Target: a DUF4365 domain-containing protein from Flavobacteriaceae

Target sequence: MNLPIRDRNRILESKSLLFFRNNIPENWTTTVPDDDYGVDLIVNIFEGKHPAYDFEIQLKASENSIVCDFEKATLKLSTYNYLVSRLHVIMLVKYCEEEKEGYWILLSSVSKPNQENNTFTVNIPKINKLSTIDWSTVKAYIKEVVDYKLCAGEEFRNRIKQE

Starting binder sequence: NFTEEELDVLKQMEEVLHLMRVAVRNYEENGSSGKREKKFIRFMKAQSEYLSMLIKEFEELRRKR

Backbone model:
């Protein structure tokens, strides 16, 4: 009797999600968004029992790791263009099953791709490990970005009122 | 005058420095403890190593010119 073979990519995807969720603070939550254009997870940051901020994750996974100072993740140009158009901070994460480790980079640190190519490769420094990330600093960074955007919006509205 | 590759590395350096600045401010504002201090130092060491890699990359790009 032939049985369906479970897709190894789906298993790997599930492992990467579990790894990521196990490596964020216990009081933070994740949401899988309905859209499938490039945001794989929304991370909700809590201050006490109150949700305060969020940021978004593009999650990649592989069975094998690369023996060098960088991991690599391939993105479609369309995915990149979508992600950079969002007002949220985007973190790109690459999970490597062989090492049972995730590597991270902020999308703002990623080089602008050549718009003539359909895909491009992001180098993710292997020193940026999820297992040793300082989530308190990530939270502080997200807060700074959000506060800056809120201040810019308020300045714009005040200038319109003064016209 | 900088090439696109050189500007890209400089941008990455700026992002690393921004994260390090945030880390220092966050540590000062939240007070120290043994656990927070260990995390702060480990994070700063990691970013310092990455910054060193970026500086070496920039130096290499300039040498090829």
């Amino acid at each position: 009797m032939n049985l369906p073979i479970r897709d190894r990519n789906r298993i790997l995807e599930s492992k990467s999600l579990l790894f990521f969720r196990n490596n964020i603070p216990e009081n933070w939550t994740t949401t899988v968004p309905d859209d499938d254009y490039g945001v794989d997870l929304i991370v909700n940051i809590f201050e006490g029992k109150h949700p305060a901020y969020d940021f978004e994750i593009q999650l990649k996974a592989s069975e094998n790791s690369i023996v060098c100072d960088f991991e690599k993740a391939t993105l479609k140009l369309s995915t990149y263009n979508y992600l950079v158009s969002r007002l949220h901070v985007i973190m790109l994460v690459k999970y490597c099953e062989e090492e049972k480790e995730g590597y991270w980079i902020l999308l703002s640190s990623v080089s602008k791709p050549n718009q003539e190519n359909n895909t491009f490769t992001v180098n993710i420094p292997k020193i940026n490990k999820l297992s040793t990330i300082d989530w308190s600093t990530v939270k502080a960074y997200i807060k700074e970005v959000v506060d800056y955007k809120l201040c810019a919006g308020e300045e714009f509205r005040n200038r319109i009122k003064q016209e | 005058n900088f090439t696109e590759e050189e500007l890209d590395v400089l941008k990455q350096m700026e992002e690393v420095l921004h994260l390090m600045r945030v880390a220092v401010r966050n540590y000062e504002e939240n007070g120290s403890s043994g656990k927070r201090e260990k995390k702060f130092i480990r994070f700063m060491k990691a970013q310092s190593e990455y910054l060193s890699m970026l500086i070496k990359e920039f130096e290499e790009l300039r040498r090829k010119r």

All structures and binding outcomes described here came from computation, and none was measured.

## Mutant 1: Glu49Gln

Glu49, on the binder's second helix, lay against target Ile127. Replacing it with glutamine was predicted to be tolerated, with no real gain, so the parent sequence was kept. Gln49 only grazed target Asp69, Phe70 and Ile127, and binder Glu15 lost its hydrogen bond to target Ser108. The negative charge at position 49 appeared to be dispensable.

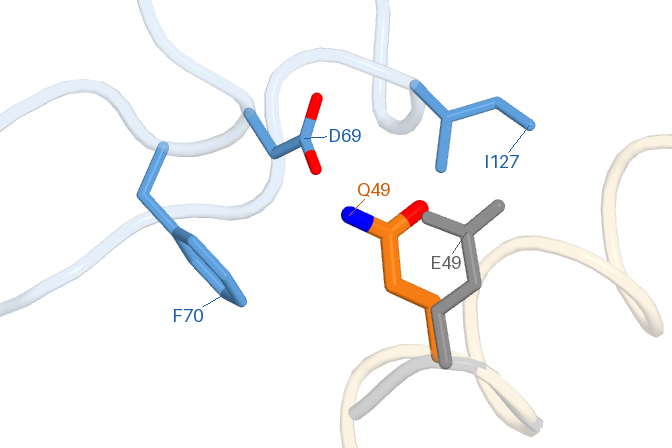
Glu49Gln near target Asp69, Phe70 and Ile127, with the old binder laid onto the new pose, the old side chain in gray, the new one in orange and target residues in blue. Dashes in these pictures mark polar contacts in a single prediction; the description keeps to bonds found in a majority of the models.

## Mutant 2: Phe43Tyr and Tyr50Leu

Both changes fell on the second helix, where Phe43 contacted target Trp104, Asp134 and Thr137, and Tyr50 rested on target Pro125. The pair was predicted to be severely damaging and was dropped. The mutant could not be placed reliably on the target. An added hydroxyl may have crowded position 43, or leucine may have covered the proline less well than a ring, but the two effects could not be separated.

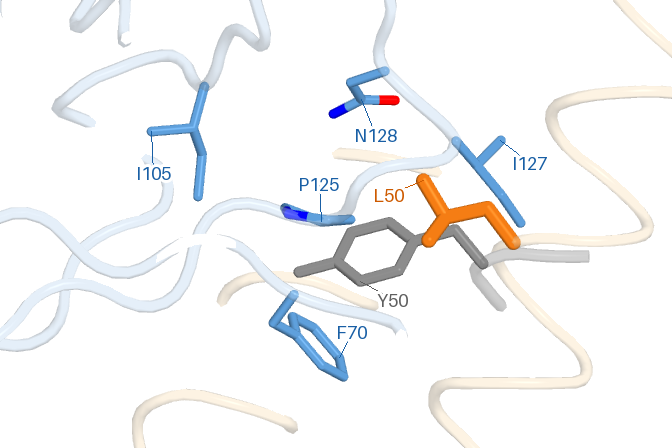
Tyr50Leu with target Phe70, Ile105, Pro125, Ile127 and Asn128.

## Mutant 3: Lys11Ala and Leu19Val

On the first helix, Lys11 donated a hydrogen bond to the backbone of target Ser108, while Leu19 nestled against target Trp104, Leu106 and Tyr141. Shortening both was predicted to be damaging, and the parent sequence stayed. No dependable binding arrangement emerged. Alanine cannot make the lysine's bond, and valine would reach less far into the hydrophobic patch, so either change could have been responsible.

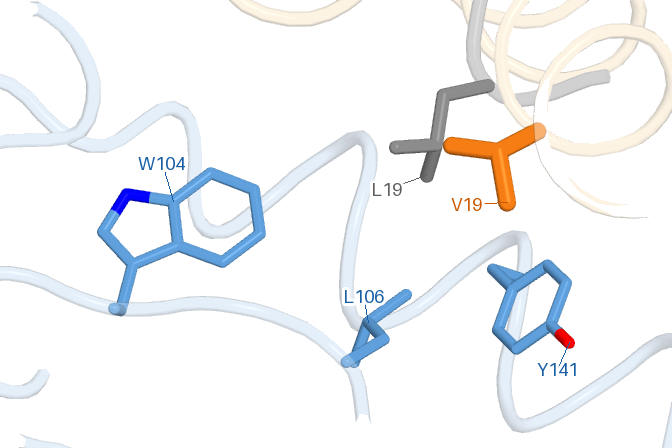
Leu19Val with target Trp104, Leu106 and Tyr141.

## Mutant 4: Gln47Gly

Gln47, in the middle of the second helix, was hydrogen-bonded to Asn128 in a target loop. Glycine here was predicted to be damaging and was not retained. The modelled complex was too uncertain to read contacts from. Glycine removes the bonding amide and also tends to destabilize helices, and both effects may have contributed.

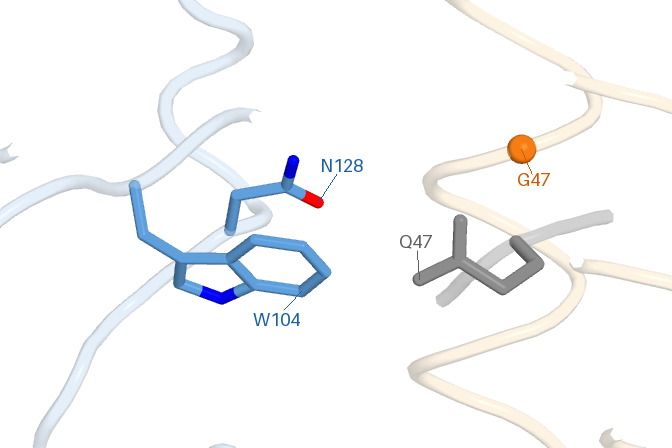
Gln47Gly with target Trp104 and Asn128.

## Mutant 5: Asn26Trp

Near the end of the first helix, Asn26 formed a hydrogen bond with target Ser136 and touched target Ala140. The prediction for tryptophan was that it would be damaging, so asparagine remained. The mutant found no convincing position on the target. A bulky indole was probably a poor substitute for a small amide sitting close against a target helix.

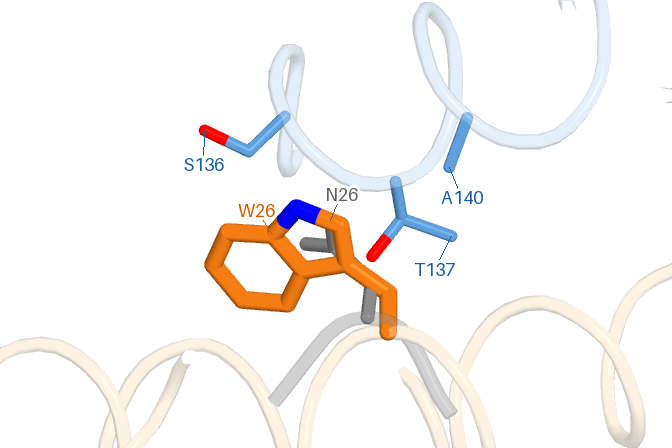
Asn26Trp with target Ser136, Thr137 and Ala140.

## Mutant 6: Glu15Phe

Glu15, on the first helix, leaned on target Ser108 and was hydrogen-bonded to it. Phenylalanine was predicted to be advantageous, and this mutant became the parent sequence. The new ring settled against target Leu106, Ser109 and Tyr141. It likely extended the hydrophobic contact that binder Leu19 made one helical turn away, covering nonpolar surface that was worth more than the lost bond.

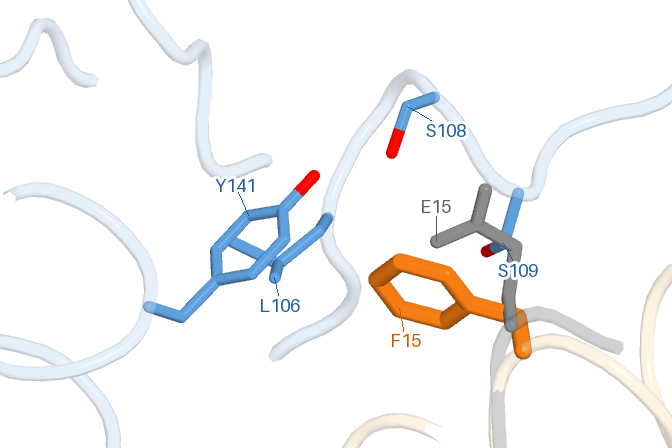
Glu15Phe with target Leu106, Ser108, Ser109 and Tyr141.

## Mutant 7: His18Tyr

His18, on the first helix, lay against target Tyr141 and formed a hydrogen bond with target Glu144. Tyrosine was predicted to be tolerated but offered no clear benefit, leaving the parent sequence unchanged. Tyr18 reproduced both interactions, which suggested that either ring could serve because each carries a hydrogen-bond donor. Elsewhere, binder Lys11 came close to the similarly charged target Lys112.

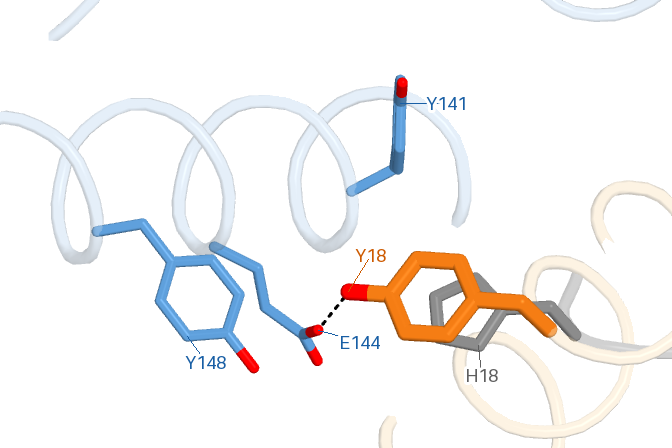
His18Tyr with target Tyr141, Glu144 and Tyr148.

## Mutant 8: Arg25Gln

Arg25 reached from the first helix to form a salt bridge with target Glu144. The change to glutamine was predicted to be tolerated, with essentially no effect, and it was not carried forward. Gln25 made no lasting contact with the target. The bridge evidently added little, perhaps because water competes well for exposed charges.

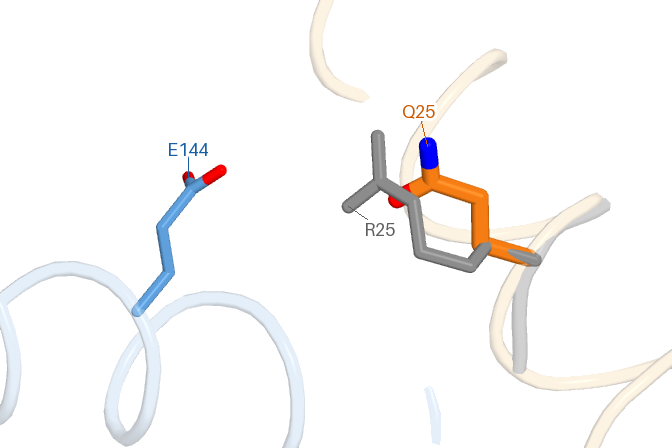
Arg25Gln with target Glu144.

## Mutant 9: Ala23Leu

The methyl group of Ala23, on the first helix, touched target Thr137. Leucine in its place was predicted to be damaging and was set aside. Leu23 still met Thr137, and binder Phe43 gained contact with target Ile133, but binder Leu19 lost contact with target Tyr141. The larger side chain may have acted as a wedge, shifting the binder on the hydrophobic patch.

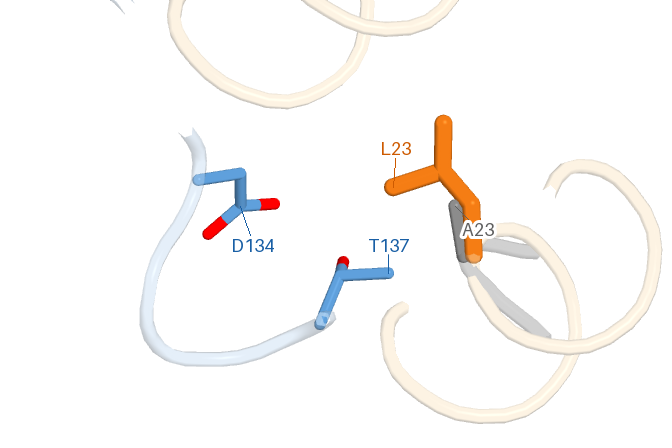
Ala23Leu with target Asp134 and Thr137.

## Mutant 10: Leu19Asn

In the parent sequence, Leu19 sat against target Leu106 and Tyr141. Asparagine was predicted to be highly damaging, so leucine stayed. No trustworthy complex was obtained. Although the two side chains are similar in size, an amide would have to shed water to enter this nonpolar site, probably without finding enough hydrogen bonds in return.

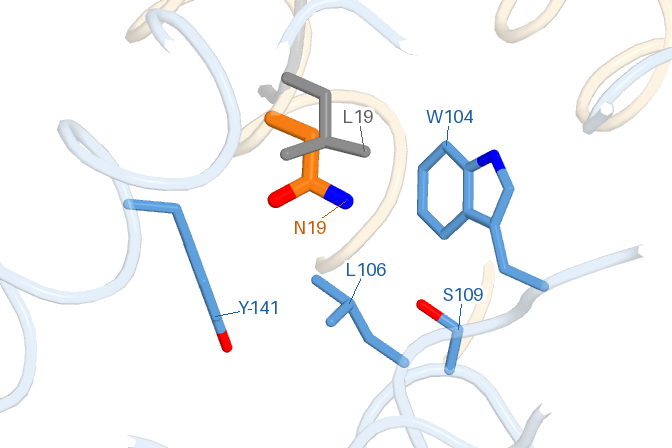
Leu19Asn with target Trp104, Leu106, Ser109 and Tyr141.

## Mutant 11: Arg25Tyr and Gln47Lys

Arg25 held the salt bridge to target Glu144, while Gln47, on the other helix, only brushed target Asn128 in this parent sequence. Together the changes were predicted to be severely damaging, and neither was kept. The binder's placement became uncertain. Since glutamine had been tolerated at position 25, losing the bridge was an unlikely explanation by itself. The tyrosine's bulk, the new charge at position 47, or both may have been at fault.

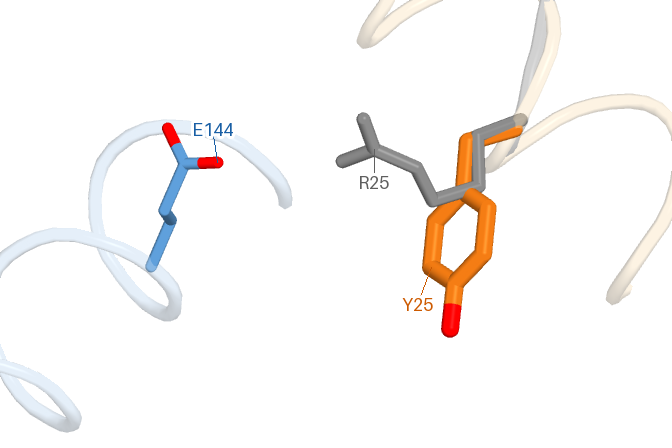
Arg25Tyr near target Glu144, with the mutant laid onto the pose of the parent sequence.

## Mutant 12: Leu19Tyr

This change put an aromatic ring where Leu19 met target Leu106 and Tyr141. It was predicted to be very damaging, and the parent sequence stood. The mutant gave no reliable bound structure. Tyrosine was probably too large for the space, and its hydroxyl too polar. Taken with the asparagine result, this suggested a site that needed both the shape and the nonpolar character of leucine.

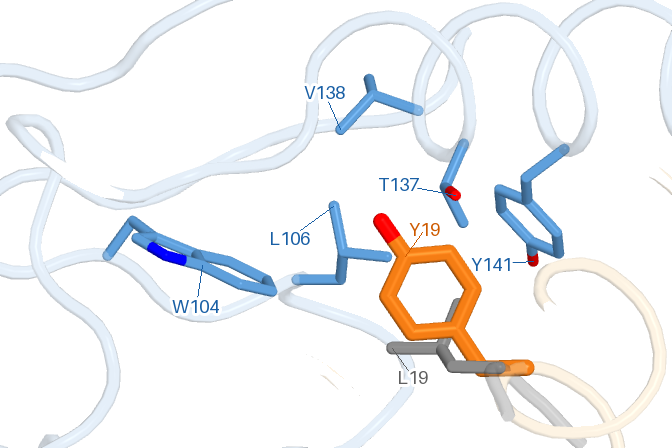
Leu19Tyr with target Trp104, Leu106, Thr137, Val138 and Tyr141.

## Mutant 13: Arg36His and Arg42Gln

Two arginines on the second helix were replaced. Arg36 had no persistent contact with the target, and Arg42 rested against Thr132 in a target loop. The combination was predicted to be advantageous, and both changes entered the parent sequence. His36 likewise stayed clear of the target, and Gln42 still touched Thr132, so the contacts did not explain the gain. Reduced positive charge may have helped, but neither change could be credited alone.

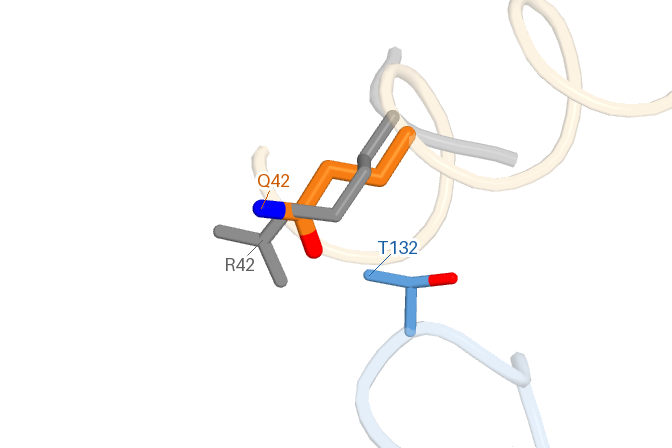
Arg42Gln with target Thr132.

## Mutant 14: Tyr50Met

The ring of Tyr50 lay on Pro125, in a target strand. Methionine was predicted to be damaging and was not adopted. Met50 still reached Pro125, but binder Gln47 lost its hydrogen bond to target Asn128, and binder Met53 lost touch with target Asp69. Aromatic rings stack well on proline, and a flexible chain may have anchored this stretch of the second helix less firmly.

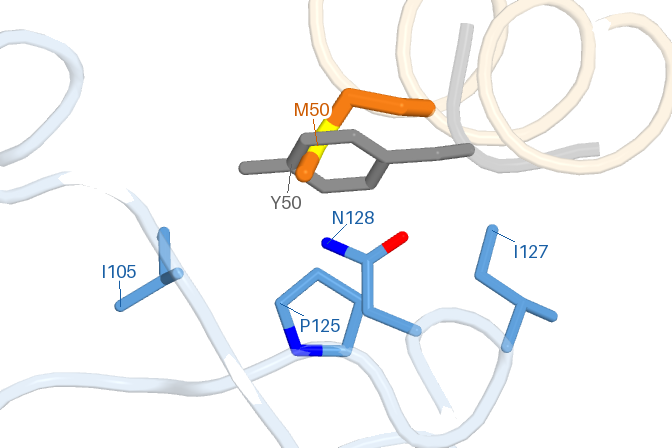
Tyr50Met with target Ile105, Pro125, Ile127 and Asn128.

## Mutant 15: Ala23Val

Ala23, in contact with target Thr137, was changed to valine. This was predicted to be severely damaging, and alanine was retained. No credible docked structure resulted. Valine fared worse than the larger leucine had, so size was probably not the whole cause. It branches right beside the backbone, which suits helices poorly and would leave little freedom to turn away from Thr137.

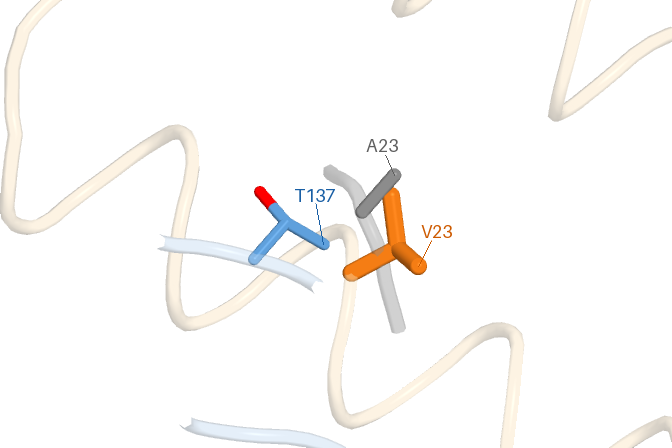
Ala23Val with target Thr137.

## Mutant 16: Arg25Lys

Lysine preserved the positive charge of Arg25, the salt-bridge partner of target Glu144. The change was predicted to be tolerated without improving binding, so the parent sequence was left as it was. Lys25 did not engage the target consistently. As with glutamine, the bridge disappeared at little cost, supporting the view that it was peripheral.

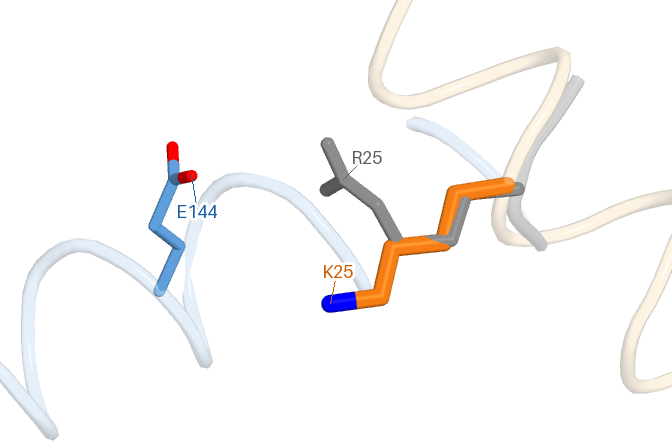
Arg25Lys with target Glu144.

## Mutant 17: Phe15Ser and Glu49Ser

Phe15 covered target Leu106, Ser109 and Tyr141, and Glu49 lay against target Ile127. Serine at both positions was predicted to be damaging, and the mutant was discarded. Ser15 touched target Ser108 and formed hydrogen bonds with it and Ser109, while Ser49 scarcely reached Ile127. Binder Asp8 gained contact with target Lys112, including a hydrogen bond to its backbone, and binder Leu19 met target Trp104. These additions apparently could not make up for the lost ring, although the change at position 49 may also have mattered.

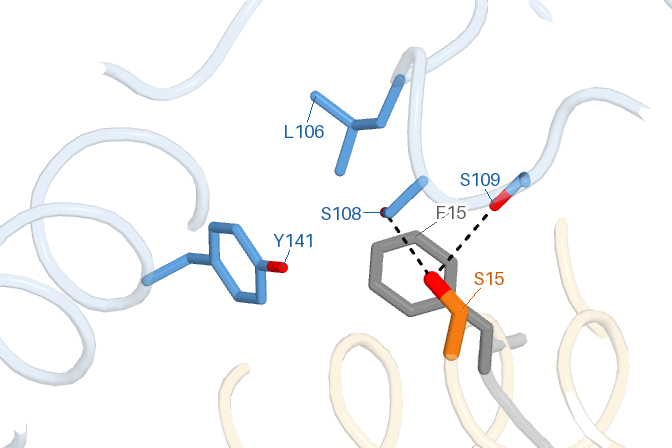
Phe15Ser with target Leu106, Ser108, Ser109 and Tyr141.

## Mutant 18: Lys11Arg

By this point Lys11, on the first helix, no longer made regular contact with the target. Arginine was predicted to be advantageous and was taken into the parent sequence. Arg11 donated hydrogen bonds to the backbones of target Ser108 and Val110, and lay against target Lys112 despite their like charges. Binder Asp8 also met Lys112 and bonded to its backbone. The broad guanidinium group probably spanned the carbonyls at the end of this short target helix better than lysine's amine could.

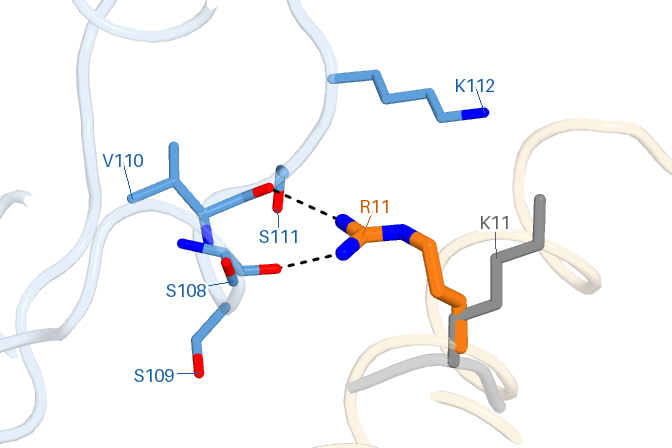
Lys11Arg with target Ser108, Ser109, Val110, Ser111 and Lys112.

## Mutant 19: Tyr50Trp

Tyr50, resting on target Pro125, was exchanged for a larger aromatic residue. Tryptophan was predicted to be tolerated, with about the same binding, and tyrosine was kept. Trp50 held on to Pro125 and also reached target Ile105 and Ser109. Together with the methionine result, this suggested that a ring mattered here but extra coverage added little.

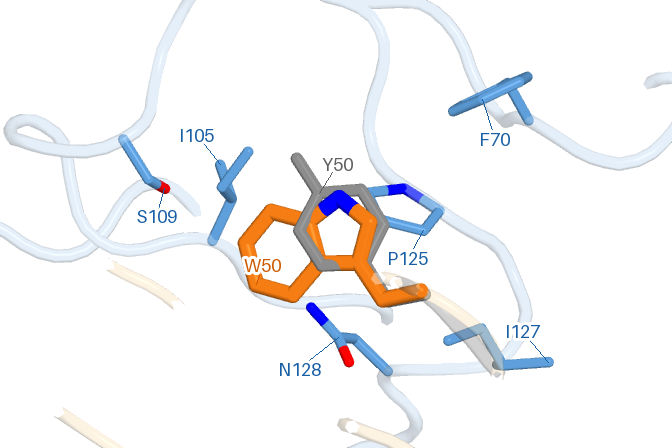
Tyr50Trp with target Phe70, Ile105, Ser109, Pro125, Ile127 and Asn128.

## The final design

The best design was mutant 18, carrying Lys11Arg, Glu15Phe, Arg36His and Arg42Gln. It was predicted to bind far better than the starting binder, and its interface was modelled with confidence.

Final binder sequence: NFTEEELDVLRQMEFVLHLMRVAVRNYEENGSSGKHEKKFIQFMKAQSEYLSMLIKEFEELRRKR

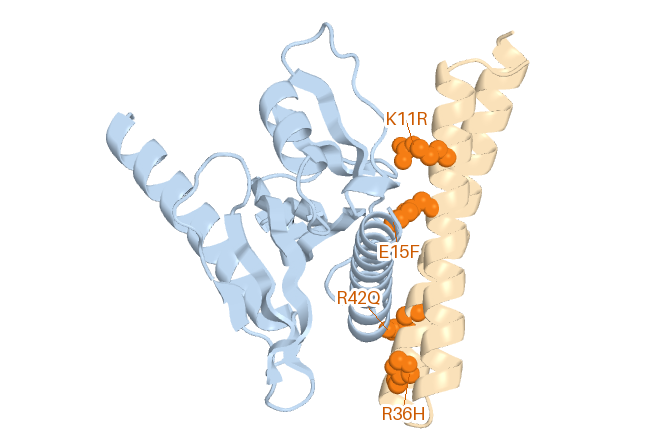
The whole final complex, with the target in pale blue, the binder in pale orange and the side chains that differ from the start as orange spheres.

## What the predictions favored

The predictions favored close hydrophobic contact between the binder's first helix and the target patch around Leu106 and Tyr141. Phenylalanine at binder position 15 and leucine at 19 covered this patch, with Val22 alongside. Position 19 accepted neither the polar asparagine nor the bulky tyrosine, and position 23, facing target Thr137, did best as alanine.

On the second helix, an aromatic residue at position 50, either tyrosine or tryptophan, was preferred over target Pro125. Phe43 sat against target Trp104, Asp134 and Thr137, though it was never varied alone. His36 and Gln42 were favored as a pair over the original arginines.

Among polar contacts, the predictions favored arginine at binder position 11 to meet the target backbone at Ser108 and Val110, and asparagine at 26 beside target Ser136. A hydrogen-bonding ring suited position 18, while the salt bridge from position 25 and the charge at 49 appeared optional. The substitutions to avoid were larger or branched side chains at 23, polar or oversized ones at 19, tryptophan at 26, glycine at 47 and a flexible chain in place of the ring at 50.